A tyrosine in a surface loop marks one end of the site on the target, a DUF3997 domain-containing protein from an unclassified Cellvibrio. The rest of the site runs along a neighboring strand and its adjoining loops. All structures and effects on binding described here come from computational prediction, and none has been measured.

Target sequence: MKRVLLLFFAFFLSGCDSGTEWRDGKYEVIWIDTPGLSLNLNVGDGASVERVPPNVVAVGGNSHYIVVKQSNIKSKEIAYFYLEKEKDNIYKNANEIMKGPLSEAKFIELSRRLGLPKFTKEFHY

Starting sequence of the 64-residue minibinder: QSVDELIKEVIQELYEQGVEDVKISDIIYEILKEKLKGKDEEYVKEFSEKFSNVIENLRLRKRQ

Predicted complex (target, then binder):
Amino acid sequence: MKRVLLLFFAFFLSGCDSGTEWRDGKYEVIWIDTPGLSLNLNVGDGASVERVPPNVVAVGGNSHYIVVKQSNIKSKEIAYFYLEKEKDNIYKNANEIMKGPLSEAKFIELSRRLGLPKFTKEFHY
Amino acid sequence: QSVDELIKEVIQELYEQGVEDVKISDIIYEILKEKLKGKDEEYVKEFSEKFSNVIENLRLRKRQ
């Protein structure tokens, strides 16, 4: 009885083994199979390239930038990242595009200098 | 067919076949062997450089 019921619920839940929690054009904050949210750039048809690995706890964007606040899964240390949308494409490696990890102090300084967007979505996991 | 278009075609085929770990799959070798057949050295060089960057961070959602 319990195994049949669990399989029944797993069937309905396993119809979606990924989810999108935030989107800005082709940029998405998503989860796939593993705990935690990551920032990704969509390639199309169920494929994406990862820009910031888990665990993304806040994100924001404007016409030029994406900003990310990340909590390291193991240490729980907070790190900040940003990217320039115009310099990004799927054929570049994440280490060529992402700026970070940054301390909060350095991120605040850069945010003022560059006009980085505010964090507009927070994730509570 | 441009290199960029072929890369997207390969990614779509990997997705359709349900490949879970693109970095260790022998199916990639078979796909690339067929798709790059007849291409000149310059084409293959451009493909290799771009594809290696894409595959490094590639994530595939499971098919529904």
């Amino acid at each position: 009885m319990k195994r049949v019921l669990l399989l029944f619920f797993a069937f309905f839940l396993s119809g979606c083994d990924s989810g999108t929690e935030w989107r800005d054009g082709k940029y998405e904050v998503i989860w796939i199979d593993t705990p935690g949210l990551s920032l990704n750039l969509n390639v199309g048809d169920g494929a994406s390239v990862e820009r910031v690995p888990p665990n993304v706890v806040a994100v924001g964007g404007n016409s030029h930038y994406i900003v990310v606040k990340q909590s390291n899964i193991k240490s729980k240390e907070i790190a900040y990242f940003y990217l320039e949308k115009e310099k990004d494409n799927i054929y570049k490696n994440a280490n060529e595009i992402m700026k970070g990890p940054l301390s909060e102090a350095k991120f605040i300084e850069l945010s003022r200098r560059l006009g980085l967007p505010k964090f507009t979505k927070e994730f509570h996991y | 067919q441009s290199v960029d278009e072929l890369i997207k075609e390969v990614i779509q085929e990997l997705y359709e076949q349900g490949v879970e770990d693109v970095k260790i799959s022998d199916i990639i070798y078979e796909i690339l062997k067929e798709k790059l057949k007849g291409k000149d050295e310059e084409y293959v060089k451009e493909f290799s450089e771009k594809f290696s960057n894409v595959i490094e961070n590639l994530r595939l959602r499971k098919r529904q």

The tyrosine is target Tyr91. Binder Asp4 and Ile7 meet it from the first helix, and Lys50, Asn53 and Val54 from the third. Further along the binder, Asn57, Arg59 and Arg61 pair through their backbones with target Glu50, Ser48 and Gly46, and Lys62 forms a salt bridge with target Asp33. Each mutant changes the binder and is compared with the baseline, the best design so far, which is initially the starting sequence.

Mutating arginine 59 to alanine is computed to be strongly unfavorable. In the baseline, this strand residue lies against target Ile32, forms a salt bridge with target Glu50 and shares a backbone hydrogen bond with target Ser48. The mutant cannot be placed reliably on the target and is dropped. Alanine could still make the backbone bond, so the loss probably reflects the missing charge and reach of the side chain.

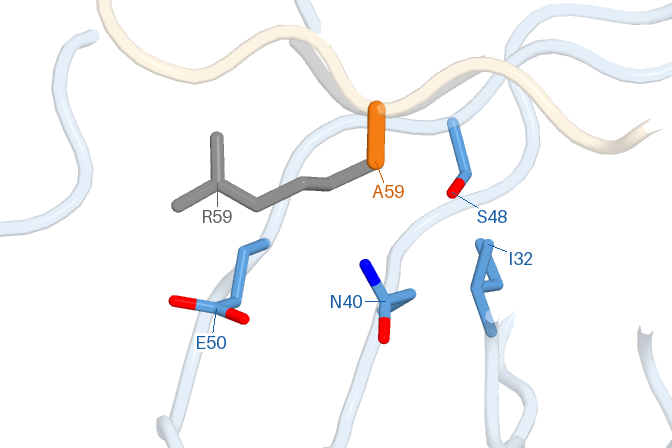
Arginine 59 to alanine, overlaid on the baseline pose near target Ile32, Ser48 and Glu50, with the old side chain in gray, the new one in orange and target residues in blue. In every panel, a dashed line is a polar contact in that particular model; some don't hold up in repeat predictions, and the text doesn't count them.

With aspartate 4 changed to glutamate, predicted binding is improved. Glu4 still rests against target Tyr91, although the backbone hydrogen bond made by Asp4 is not seen in this model. Binder Asn53 gains side-on contact with Tyr91 and Val54 reaches target Ile90, while Ile11 loses target Val43. The longer side chain, of the same charge, may let the helices settle more closely around the tyrosine loop. This mutant becomes the baseline.

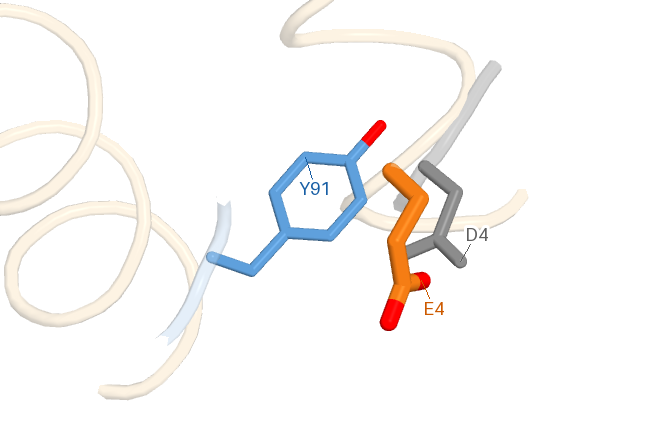
Aspartate 4 to glutamate, beside target Tyr91.

Together, lysine 8 to leucine, valine 22 to serine and lysine 35 to arginine are expected to reduce affinity sharply. Lys8 only grazes target Tyr91, and the other two residues have no lasting contact with the target. The mutant yields no dependable complex, which these sparse contacts do not explain, and the baseline stands.

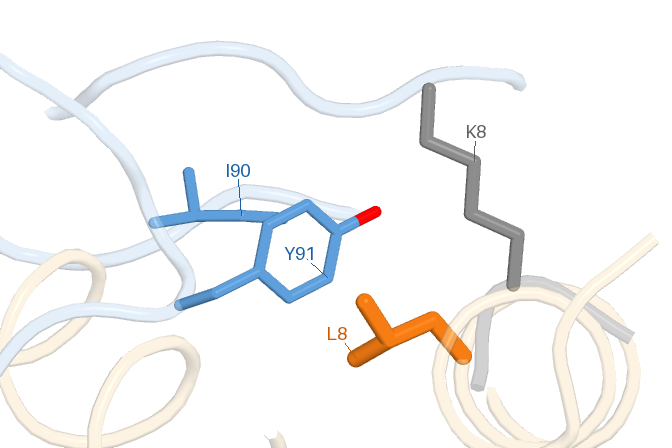
Lysine 8 to leucine, overlaid on the baseline pose near target Ile90 and Tyr91.

A mutant combining isoleucine 24 to phenylalanine, isoleucine 55 to leucine and glutamate 56 to proline ranks higher. These positions in the second and third helices stay clear of the target before and after, so contacts do not account for the gain. Proline may help end the third helix ahead of the strand, or the hydrophobic changes may adjust the binder's own packing, but no mutation is isolated. All three are carried forward.

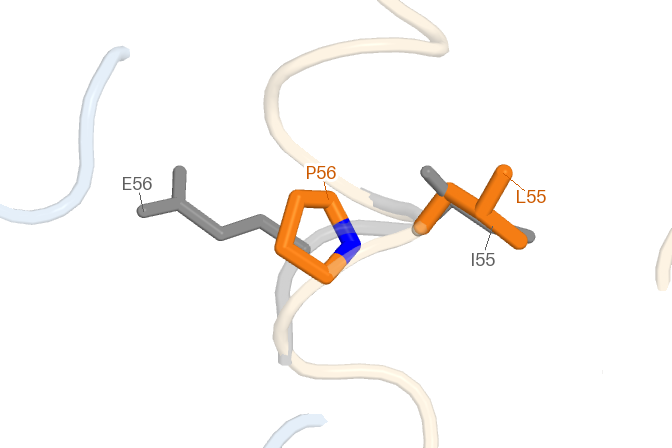
Glutamate 56 to proline and isoleucine 55 to leucine, with no target residue near enough to draw.

Predicted binding is greatly reduced by lysine 8 to phenylalanine, arginine 59 to glycine and leucine 60 to alanine. The mutations remove the side chain that pairs with target Glu50, shorten the one that covers target Ala47 and put a ring near target Tyr91. No trustworthy binding mode emerges, and the set is discarded. The result agrees with the earlier loss of Arg59, although any of the three could contribute.

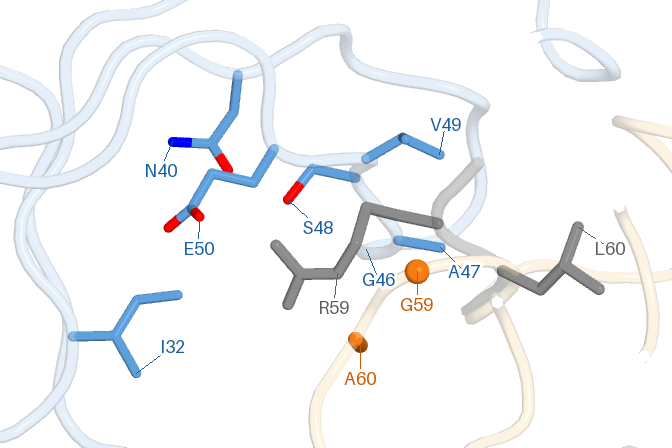
Arginine 59 to glycine and leucine 60 to alanine, with target Ile32, Asn40 and Gly46 through Glu50.

Serine 25 to methionine with serine 48 to asparagine leaves predicted binding essentially unchanged. Neither helical position engages the target in either form, and the pair is not kept.

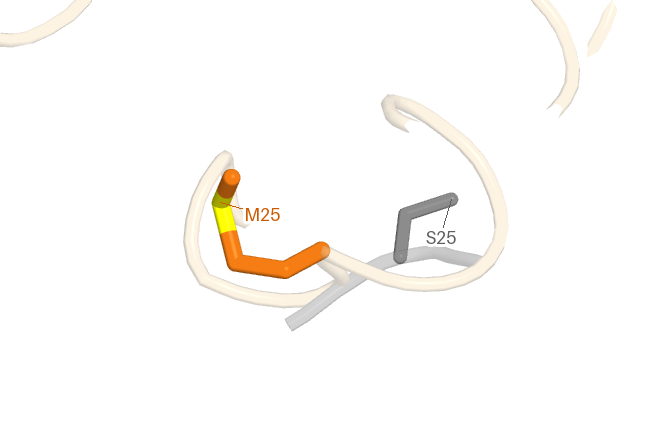
Serine 25 to methionine, from the double mutant, with no target residue close by.

On its own, serine 25 to methionine is also computed to be about neutral. Met25 remains off the interface. Binder Arg59 shifts its packing from target Ile32 to Glu50, and binder Glu20 approaches the similarly charged target Asp33, with no clear net effect. The baseline is retained.

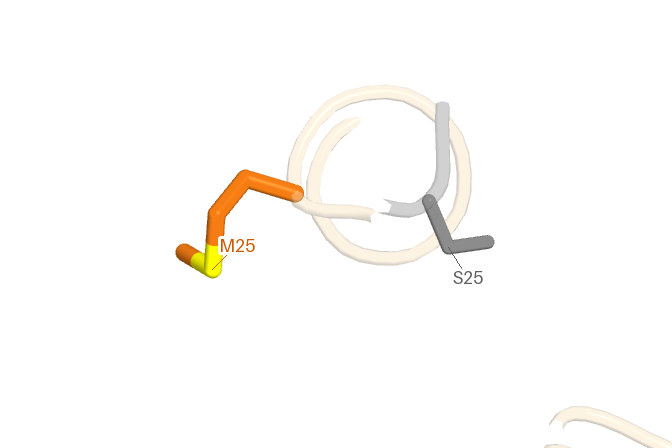
Serine 25 to methionine as a single mutation, with no target residue in drawing range.

Pairing serine 25 to methionine with isoleucine 28 to valine is expected to enhance affinity. Neither residue touches the target, and the same shift of Arg59 toward target Glu50 occurs with Met25 alone, so the contacts offer no explanation. The comparison points to Val28, at least alongside Met25, perhaps through a better fit among the binder's helices. Both mutations enter the baseline.

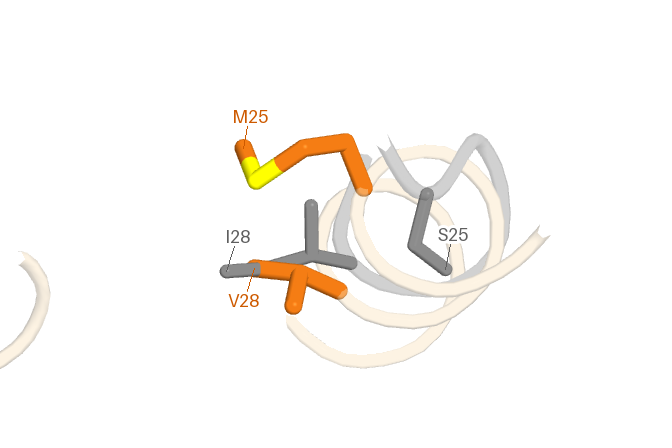
Serine 25 to methionine and isoleucine 28 to valine, with no target residue nearby.

The aspartate 21 to proline mutant ranks far lower. This loop position has no stable contact with the target as either residue. Binder Asn57 gains contact with target Val49 and Arg61 with target Ile30, neither of which explains the drop. Proline may force an unsuitable backbone shape on the loop before the second helix, and Asp21 stays.

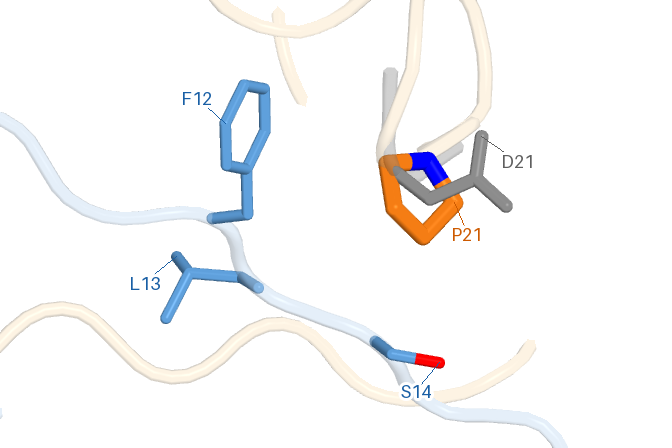
Aspartate 21 to proline, with the old binder overlaid on the new pose, near target Phe12, Leu13 and Ser14.

Serine 52 to glycine with asparagine 53 to valine is computed to be unfavorable. Val53 still lies against target Tyr91, Lys92 and Asn93, but it cannot make the hydrogen bond from Asn53 to the Tyr91 backbone. Binder Ile11 regains target Val43. The missing bond is a plausible cause, though glycine at the noncontacting position 52 could also weaken the helix. Neither mutation is adopted.

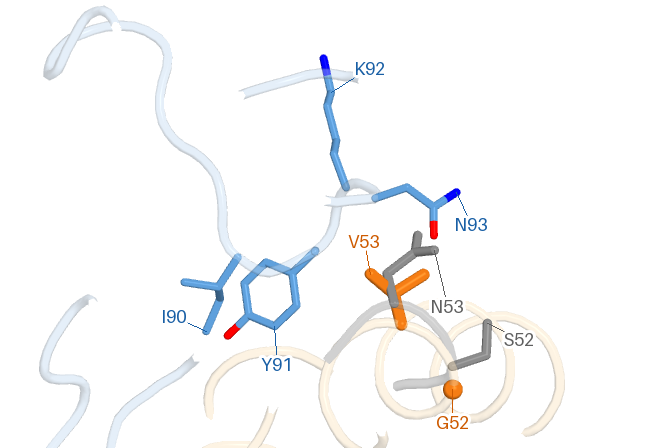
Asparagine 53 to valine and serine 52 to glycine, beside target Ile90, Tyr91, Lys92 and Asn93.

Combining isoleucine 7 to valine, lysine 8 to leucine and serine 52 to glycine greatly reduces predicted binding. Valine shortens a side chain that leans on target Tyr91, and the model finds no convincing placement for the mutant, which is set aside. Each mutant with a hydrophobic residue at position 8 has now fared this way, but always with other mutations present, so the role of Lys8 is uncertain.

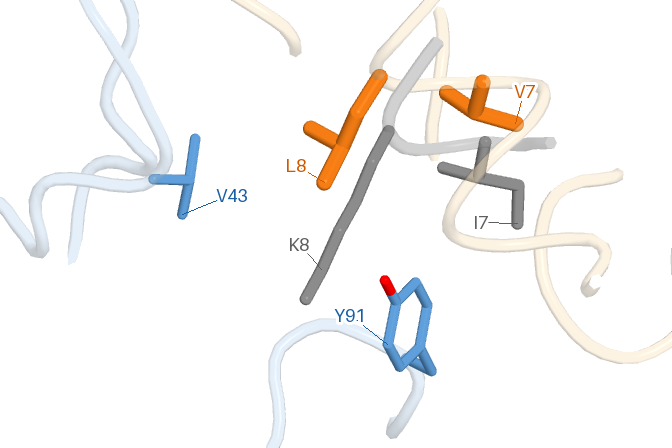
Lysine 8 to leucine and isoleucine 7 to valine, overlaid on the baseline pose near target Val43 and Tyr91.

Valine 54 to tryptophan, leucine 60 to glutamine and lysine 62 to arginine are together computed to be highly unfavorable. In the baseline, Val54 fits against target Ile90 and Tyr91, Leu60 covers target Ala47, and Lys62 pairs with target Asp33. The mutant has no well-defined bound position and is not kept. Tryptophan may crowd the tyrosine loop and glutamine may suit a nonpolar contact poorly, whereas arginine preserves the charge, but their effects cannot be separated.

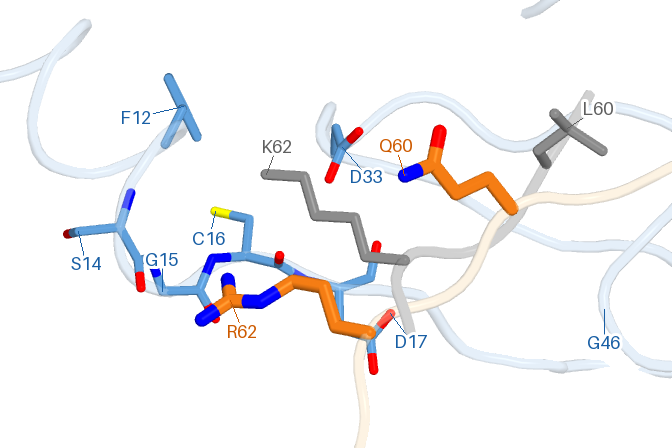
Lysine 62 to arginine and leucine 60 to glutamine, overlaid on the baseline pose near target Asp17, Asp33 and Gly46.

The single mutation leucine 60 to valine is expected to reduce affinity. Val60 loses target Ala47 and only brushes target Ser14, Gly15 and Gly46. The binder moves, bringing its Phe24, Met25 and Lys62 against target Phe12, Leu5 and Cys16, respectively. Leucine's longer nonpolar side chain appears to help hold the strand in place, and it is retained.

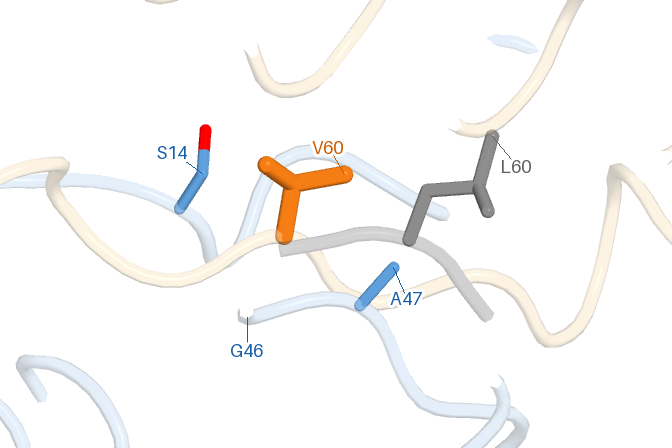
Leucine 60 to valine, near target Ser14, Gly46 and Ala47.

Predicted binding is about the same after aspartate 40 to serine. This loop position lies off the interface with or without its charge, and the baseline is unchanged.

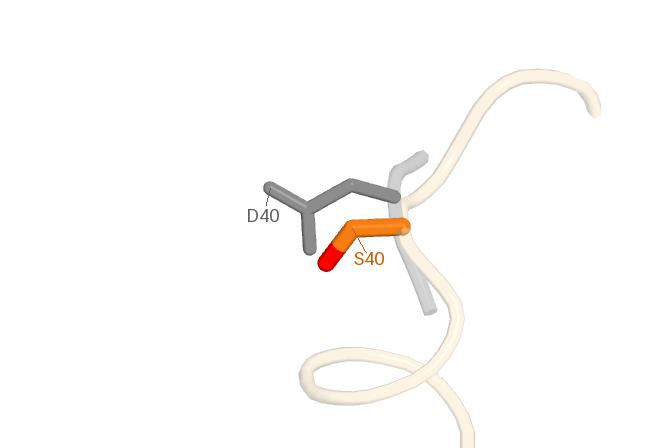
Aspartate 40 to serine, with no target residue close enough to show.

Changing asparagine 53 to aspartate gives a mutant that ranks lower. Asp53 keeps contact with target Asn93 but loses Tyr91 and Lys92, and its negative charge sits near target Glu96. Binder Lys50 and Val54 also lose Tyr91 and Ile90, although Lys8, Ile11 and Asn57 gain contacts. Like valine, charged aspartate cannot donate a side-chain hydrogen bond to the Tyr91 backbone, which suggests a shared cause, here compounded by repulsion. Asn53 stays.

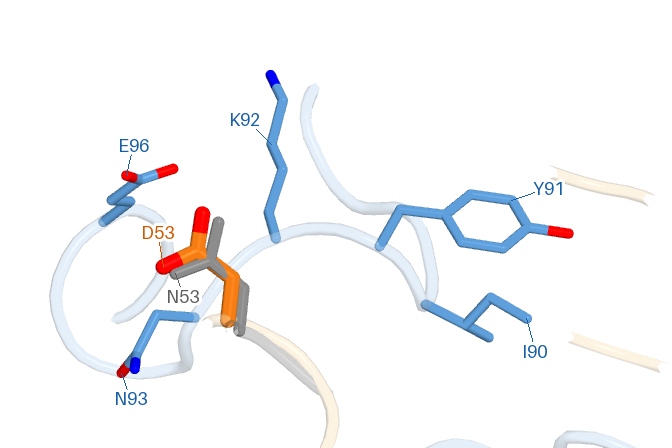
Asparagine 53 to aspartate, with target Ile90 through Asn93 and Glu96.

Valine 22 to serine, tyrosine 29 to arginine and serine 48 to asparagine are jointly computed to be roughly neutral, and are not adopted. None of these positions holds a contact with the target. The tolerance of Ser22 here makes it a less likely cause of the earlier loss alongside Leu8 and Arg35.

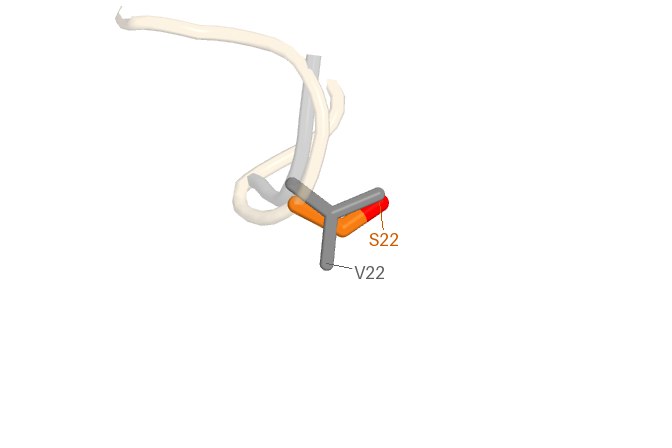
Valine 22 to serine, with no target residue in its vicinity.

The best design overall carries Glu4, Phe24, Met25, Val28, Leu55 and Pro56. It ranks far higher than the start, and its interface is predicted with confidence. Of the new residues, only Glu4 touches the target, and in the final model it again has a backbone hydrogen bond to Tyr91.

Final sequence: QSVEELIKEVIQELYEQGVEDVKFMDIVYEILKEKLKGKDEEYVKEFSEKFSNVLPNLRLRKRQ

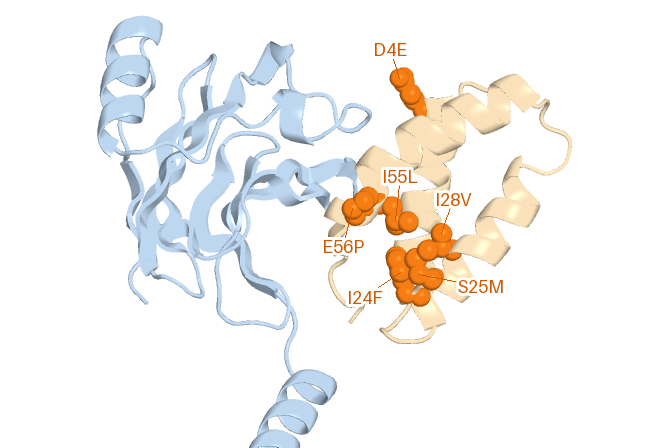
The final complex, with the target in pale blue, the binder in pale orange and side chains that differ from the start as orange spheres.

The predictions favor a binder that both surrounds target Tyr91 and pairs with the target backbone from Gly46 to Glu50. At the tyrosine, they favor glutamate over aspartate at binder position 4 and a neutral hydrogen-bond donor, asparagine, at 53. Aliphatic Ile7 and Val54, along with Lys50, complete this patch, though none is tested alone. Along the strand, they favor a long cationic side chain at 59 for target Glu50 and leucine at 60 for target Ala47. Binder Asn57 and Arg61 supply further backbone pairing, Lys62 meets target Asp33, and Tyr15 rests on target Asp45 and Gly46.

The models disfavor shortening the side chains at 59 or 60, placing a negative charge at 53 near target Glu96, and introducing proline at 21. Hydrophobic residues at 8 and a bulky ring at 54 are suspect, but only on the evidence of combined mutations. Positions away from the interface also merit attention, since most of the retained mutations lie there.